# Side-chain swaps in a nanobody against a DUF3168 domain-containing protein

The target was a DUF3168 domain-containing protein, with this sequence: MASIYNDIRAALENKLANTANLPTGIAYENVSFSPTTGTSYLQTNFLPTLRRPAVRGLNPQQRYDGVFVVTAYTPEGNGPAAADSLANTILEAFEATTKISYSGDETITVSIDYAERQQGFLDAPWYYVPINIGWYVYNN

The starting nanobody, numbered sequentially along its chain, was: QVQLQESGGGLVQAGGSLRLSCAASGSISGHFMLTWYRQAPGKQREWVATMFNNGQTFYASSVEGRFTLSRDNAKNTVYLQMNSLKPEDTAVYYCNLMRRGESYWGQGTQVTVSS

The two are predicted to dock like this:
């Protein structure tokens, strides 16, 4: 049980970290990170919302659902184009129907159900834009 | 530096209600994400619910419809209203605040639901 969530998280985080044209600074949950003023960075949050049997029977396949939130931070005063560029890159990397294969404790495929940009806000010295990424996994 | 203090835990009968508070010692204006986790003895920590500063909320399916997040900006506090409590909700509840990439934890508050 715990290892599947660790693998799902790792799959999503690795996909993000390996996506070109994104900042290399990423604030992961429960990992020390200190942003540098004036340098764009990302924040991730992993929200495992559901576990249920996918089918009924003696050996039911399990389905896991959740949300991965990627927040893009850009320096204030750079205008919305910088944040738009990062947001678009994230949306393309996690476009609906994307499949992410990952081999951790077991091999899993994380399927992307949706990716949605949220409204951006000023939080001086930053401007930030959250992107909500819906995912699901069937555990064979 | 932000320090968090959970409160509002206690002993309650099944079907009852409690409201947990996570109070921050510093301002939580601007971007933040506040998450409640819980941990029962001998089990791994479980995600319960998350609120983003824009008001968007997410819940684990085991608590959705029974638990509700809210906030009081004047008090720098996020609340978790827990209704229709079940014995399986028994755990130490922790709040975690993530703000501008930095993460802060409270010490936890015990919730015990008797049958």
């Amino acid at each position: 049980m715990a290892s599947i969530y660790n693998d799902i998280r790792a799959a999503l985080e690795n996909k993000l970290a390996n996506t070109a044209n994104l900042p290399t600074g990423i604030a992961y949950e429960n990992v020390s990170f200190s942003p540098t003023t004036g340098t764009s960075y990302l924040q991730t949050n992993f929200l495992p919302t559901l576990r249920r049997p996918a089918v009924r029977g003696l050996n039911p396949q399990q389905r896991y659902d959740g949300v991965f939130v990627v927040t893009a931070y850009t320096p204030e005063g750079n205008g919305p184009a910088a944040a738009d560029s990062l947001a678009n890159t994230i949306l393309e990397a996690f476009e609906a129907t994307t499949k992410i294969s990952y081999s951790g404790d077991e091999t899993i495929t994380v399927s992307i159900d949706y990716a949605e940009r949220q409204q951006g806000f000023l939080d001086a010295p930053w401007y930030y834009v959250p992107i909500n990424i819906g995912w699901y996994v069937y555990n064979n | 530096q932000v320090q968090l203090q959970e409160s509002g835990g206690g002993l309650v009968q099944a079907g009852g209600s409690l409201r947990l508070s996570c109070a921050a010692s510093g301002s939580i204006s601007g971007h933040f994400m506040l998450t409640w986790y819980r941990q029962a003895p001998g089990k791994q920590r479980e995600w319960v619910a998350t609120m983003f500063n824009n008001g968007q909320t997410f819940y684990a399916s085991s608590v959705e419809g029974r638990f509700t997040l809210s906030r009081d900006n004047a008090k720098n506090t996020v609340y978790l209203q827990m209704n229709s409590l079940k014995p399986e909700d028994t755990a130490v509840y922790y709040c975690n605040l993530m703000r501008r990439g930095e993460s802060y934890w409270g010490q936890g508050t015990q919730v015990t639901v008797s049958s």

All structures and binding changes here were computed for each variant, not measured.

Mutant 1. The swap was R100V, in the binder's CDR3. R100 formed a salt bridge with target D123, lay against target W126 and hydrogen-bonded to the backbone of target A124, while its own backbone bonded to target Y41. As a variant of the baseline, here the starting design, R100V was predicted to be a weaker binder and was dropped. It could not be placed on the target with confidence. Valine is short and uncharged, so it presumably gave up both the salt bridge and the reach to the target's backbone.

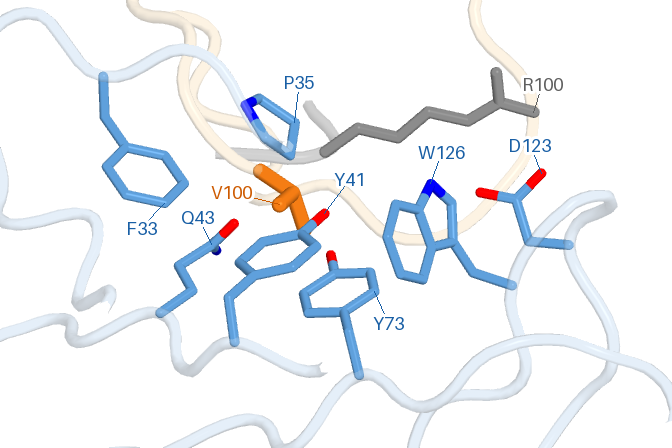
R100V laid onto the baseline pose, with the old side chain gray, the new one orange and target residues, including Y41, D123 and W126, blue. These views use one predicted model apiece and draw its polar contacts as dashes; the description keeps to bonds found in a majority of the models.

Mutant 2. N54G/M98R changed CDR2 and CDR3 together. Binder N54 had no lasting contact with the target, and M98 rested on target A27, E29 and Q43. The takeaway was that predicted binding improved, and this mutant became the baseline. R98 still lay along target E29 and Q43 but added hydrogen bonds to the backbone of target A27, Y28 and T44. G54 just grazed target F121, while binder H31 lost target T71 and binder W105 lost target N30. Arginine offers a methionine-like stalk with a tip suited to backbone carbonyls, a plausible source of the gain, although neither swap was tested alone.

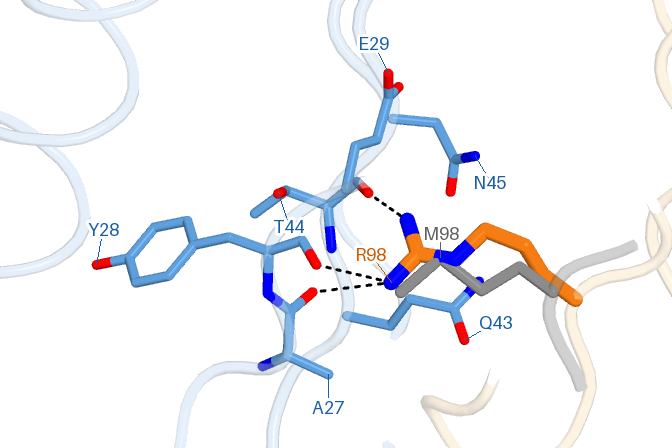
M98R beside target A27, Y28, E29, Q43, T44 and N45.

Mutant 3. H31Y replaced a CDR1 histidine that sat against target D123 and made a backbone hydrogen bond to target Y128. Set against the baseline, the mutant was predicted to bind far more weakly, so H31 stayed. No reliable pose emerged. The larger ring may not have fitted where the compact, polar histidine lay next to the aspartate.

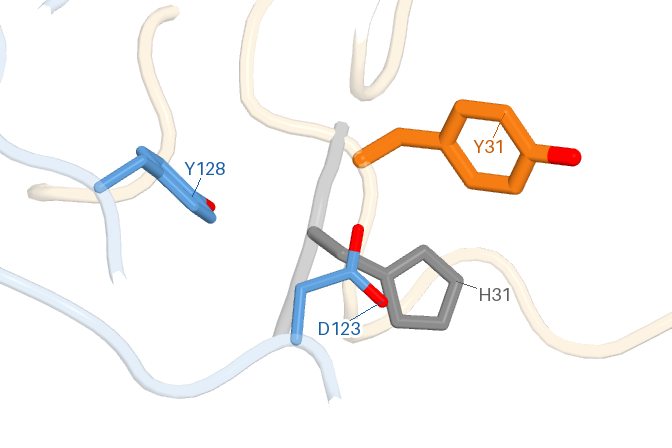
H31Y laid onto the baseline pose, with target D123 and Y128.

Mutant 4. Q56Y altered a CDR2 glutamine that hydrogen-bonded to target N132. With this swap, the complex was expected to form less readily, and the baseline was kept. Y56 leaned on target Q118 and hydrogen-bonded to it in place of N132. Since one polar partner was traded for another, the contacts did not really explain the decline.

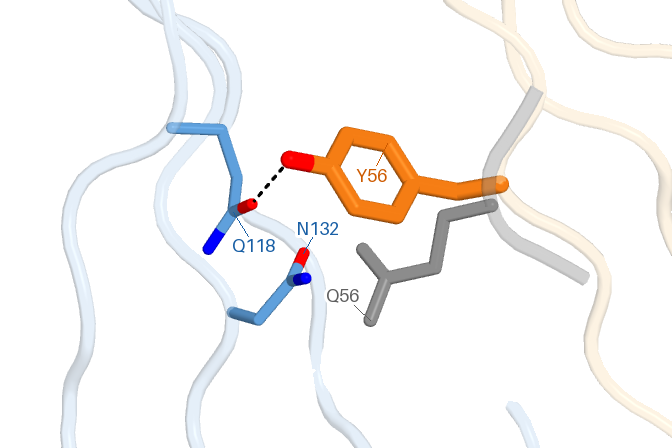
Q56Y with target Q118 and N132.

Mutant 5. F52Y/G101L paired a CDR2 swap with one in CDR3. Binder F52 covered L47 and V69, hydrophobic residues on the target's strands, and the backbone of binder G101 bonded to target Q43. The prediction classed this mutant as strongly affinity-reducing, and it was set aside. Its position on the target was uncertain. A tyrosine hydroxyl could be costly to bury on that greasy surface, and leucine could crowd the backbone's close approach to Q43, but the two effects could not be separated.

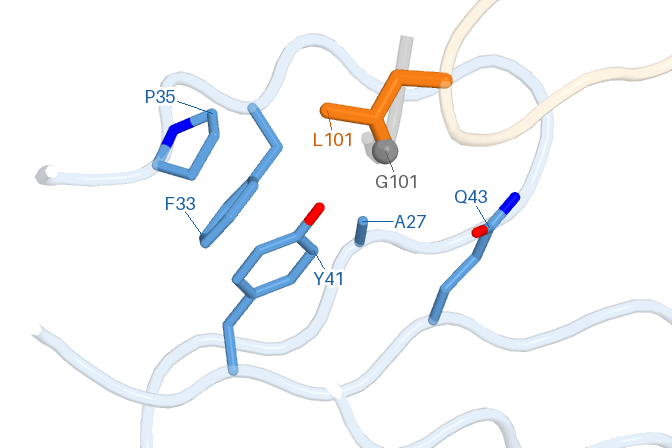
G101L among target A27, F33, P35, Y41 and Q43.

Mutant 6. T50L changed a CDR2 threonine that only brushed target L47. Under this swap, the computed affinity moved downward, and T50 was retained. There was no dependable pose to inspect. Leucine beside leucine is reasonable chemistry, so perhaps the bigger side chain simply lacked room.

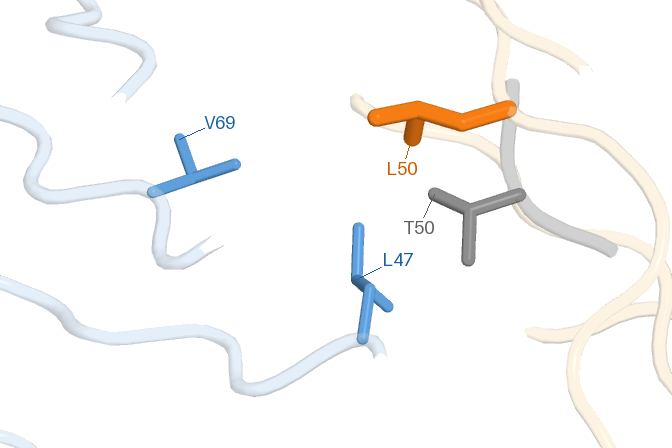
T50L with target L47 and V69.

Mutant 7. H31F/G101R replaced the binder's histidine beside target D123 and Y128, along with the glycine whose backbone bonded to target Q43. Relative to the baseline, this mutant was modelled as a much weaker binder and was not kept. No convincing arrangement of the complex was found. Both swaps added bulk where the binder's main chain met the target, and either could have been responsible.

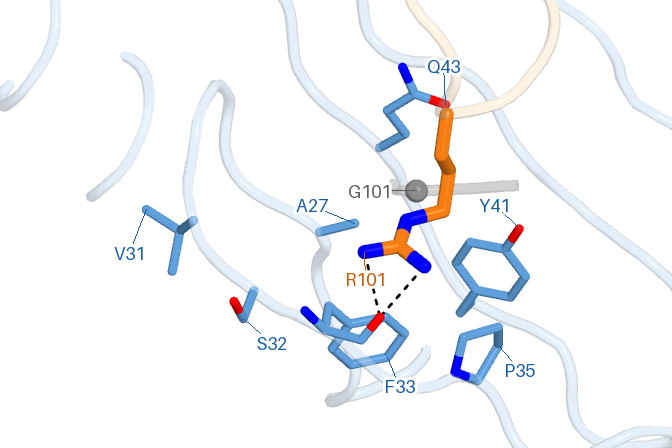
G101R from the double swap, with target residues including A27, F33, P35, Y41 and Q43.

Mutant 8. G101R was made on its own, again at the CDR3 glycine that bonded to target Q43. The upshot was that predicted binding deteriorated sharply, leaving the baseline unchanged. The pose was again unresolved. This swap was therefore enough for a large loss without H31F. Together with the mutant carrying leucine here, it suggested that binder position 101 either had little space for a side chain or needed a backbone shape that glycine adopts most easily.

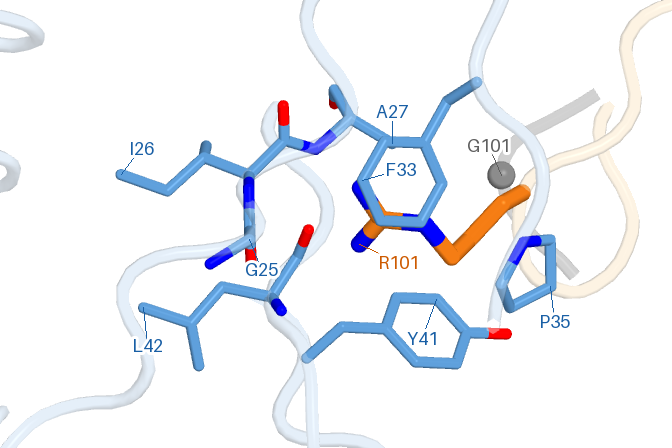
G101R laid onto the baseline pose, with target residues including I26, A27, F33, P35 and Y41.

Mutant 9. F32G removed a CDR1 phenylalanine that made only glancing contact with target Y128. Compared with the baseline, the mutant was predicted to bind more tightly, and it was carried forward. The backbone of G32 now hydrogen-bonded to target Y128. Elsewhere, binder F52 left target L47 and picked up target P130, and binder R100 gained a backbone hydrogen bond to target Y73. Losing a bulky ring that did little at the interface probably let the loop's main chain settle against the tyrosine.

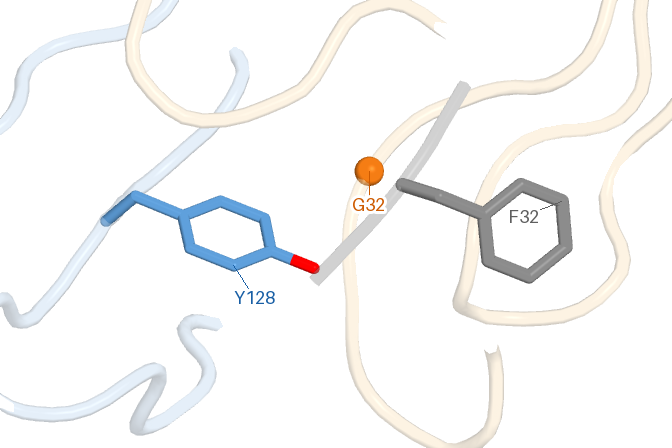
F32G next to target Y128.

Mutant 10. G54A/R98S changed the CDR2 glycine that skimmed target F121 and an arginine in CDR3. In this baseline, R98 bonded to the backbone of target A27 and T44 and lay along target E29 and Q43. After these swaps, the complex was expected to form far less readily, so both were discarded. The binder could not be reliably positioned. Serine is probably too short to span arginine's contacts, though the methyl added at binder position 54 may also have strained its loop.

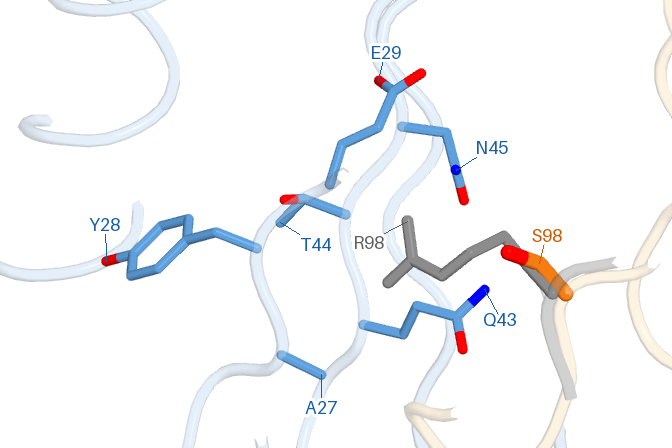
R98S with target A27, Y28, E29, Q43, T44 and N45.

Mutant 11. G32Y/R100Y put tyrosines into CDR1 and CDR3. Binder G32 bonded through its backbone to target Y128. Binder R100 paired with target D123, rested on target W126, bonded to the backbone of target A124 and used its own backbone to reach target Y41 and Y73. The mutant was predicted to be severely affinity-reducing, and the baseline stood. No trustworthy pose was obtained. A ring at position 32 and the absence of arginine at 100 had each been unfavorable before, so both may have contributed.

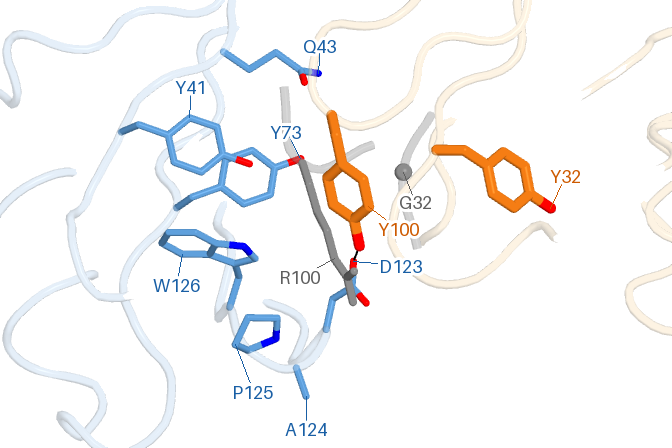
R100Y and G32Y, with target residues including Y41, Y73, D123, A124 and W126.

Mutant 12. F58I exchanged a CDR2 phenylalanine that lay across target L47 and V67. With this swap, the modelled affinity rose, and the mutant became the baseline. I58 kept only the contact with V67. Binder framework residues E46 and A60 now met target L50 and T49, respectively, and binder Q56 switched its hydrogen bond from target N132 to Q118. Binder T50 lost target L47, and binder S61 lost its backbone bond to target T49. The smaller hydrophobic side chain may have let this edge seat more comfortably, but the mixed gains and losses pointed to no single cause.

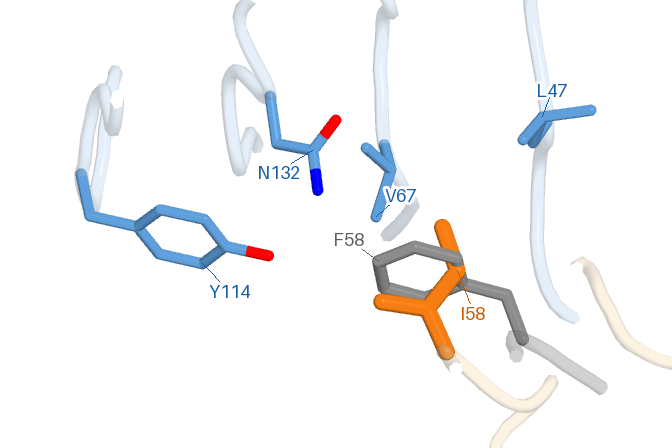
F58I with target L47, V67, Y114 and N132.

Mutant 13. R99W replaced a CDR3 arginine that, like its neighbor R100, formed a salt bridge with target D123. This version of the baseline was predicted to be a far weaker binder and was rejected. W99 found no stable partner, and the binder shifted. Its H31 left target D123 and took over the backbone bond to target Y128 from G32, while its M33 moved from target N45 to L47, which binder T50 also touched. Losing the charge pair probably loosened the original seating, though tryptophan's bulk may have mattered too.

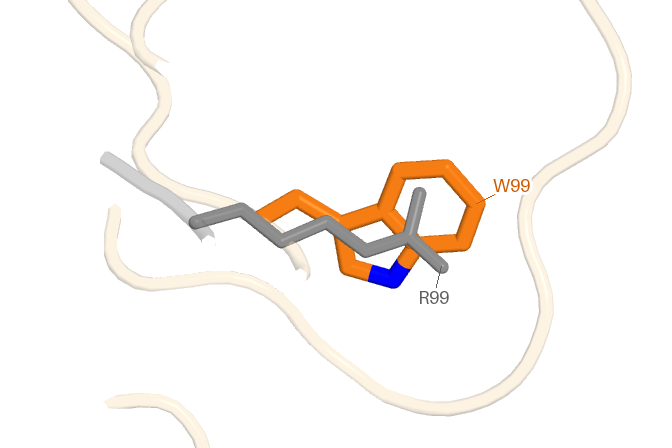
R99W with the old binder laid onto the new pose, and no target residue near enough to draw.

Mutant 14. N53G/Q56I changed two polar CDR2 residues. Binder N53 touched target F121 and hydrogen-bonded to target Y128, while binder Q56 lay against target Q118 and bonded to it. The takeaway here was that predicted binding held about steady, and the baseline was not replaced. G53 scarcely reached Y128, and I56 stayed against Q118 without the hydrogen bond. Binder W47 gained a backbone-to-backbone bond with target P48, while binder F52 and A60 lost target N132 and T49, respectively. The old side-chain bonds may have been worth little more than bonds to water, or opposing effects may have cancelled.

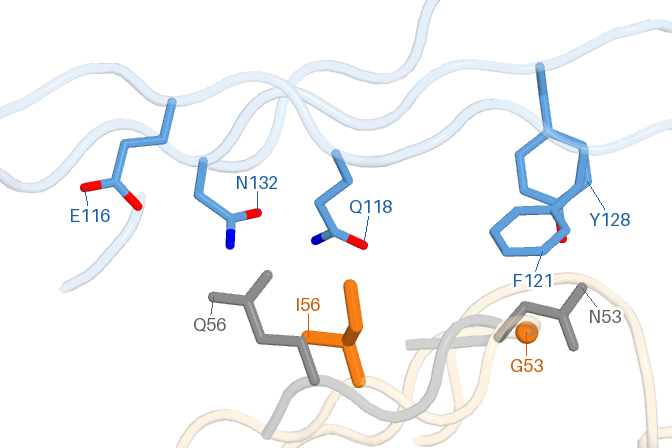
Q56I and N53G with target E116, Q118, F121, Y128 and N132.

Mutant 15. H31F was made alone, at the CDR1 histidine resting on target D123. Against the baseline, the mutant was predicted to bind much more weakly and was dropped. F31 made only faint contact with target Y128, and the pose moved. The backbone bond to Y128 passed from binder G32 to G30, binder M33 and T50 met target L47 as binder W47 left it, and binder E46 lost target L50. As with tyrosine, a larger and less polar ring seemed a poor substitute for histidine beside the aspartate.

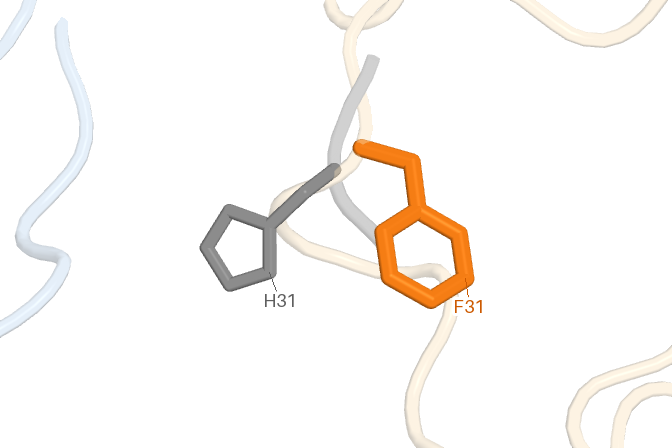
H31F with the old binder laid onto the new pose, and no target residue within drawing range.

The best design overall was mutant 12, which carried F32G/N54G/F58I/M98R. It was predicted to bind far better than the starting nanobody, and its interface was modelled with confidence.

Its sequence was: QVQLQESGGGLVQAGGSLRLSCAASGSISGHGMLTWYRQAPGKQREWVATMFNGGQTIYASSVEGRFTLSRDNAKNTVYLQMNSLKPEDTAVYYCNLRRRGESYWGQGTQVTVSS

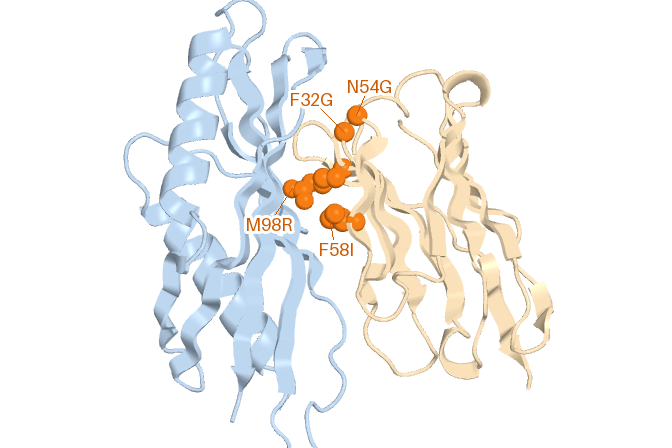
The whole final complex, with the target pale blue, the binder pale orange and the side chains that differ from the start as orange spheres.

Against this target, the predictions favored basic and polar binder residues around target D123: arginines at 99 and 100 for salt bridges, and histidine at 31. The best design also used arginine at 98 to reach the backbone of target A27, Y28 and T44, although it was only ever changed together with binder position 54, where glycine was kept. Glycine was preferred at binder positions 32 and 101, where the main chain itself bonded to target Y128 and Q43.

Over the hydrophobic patch formed by target L47, V67 and V69, the favored binder presented M33, W47, F52 and I58, with isoleucine preferred to phenylalanine at 58. Binder N53 and Q56 looked more negotiable, at least when swapped together. The predictions argued against removing the CDR3 arginines, putting phenylalanine or tyrosine at 31, placing large side chains at 32 or 101, and adding bulk with leucine at 50 or tyrosine at 56.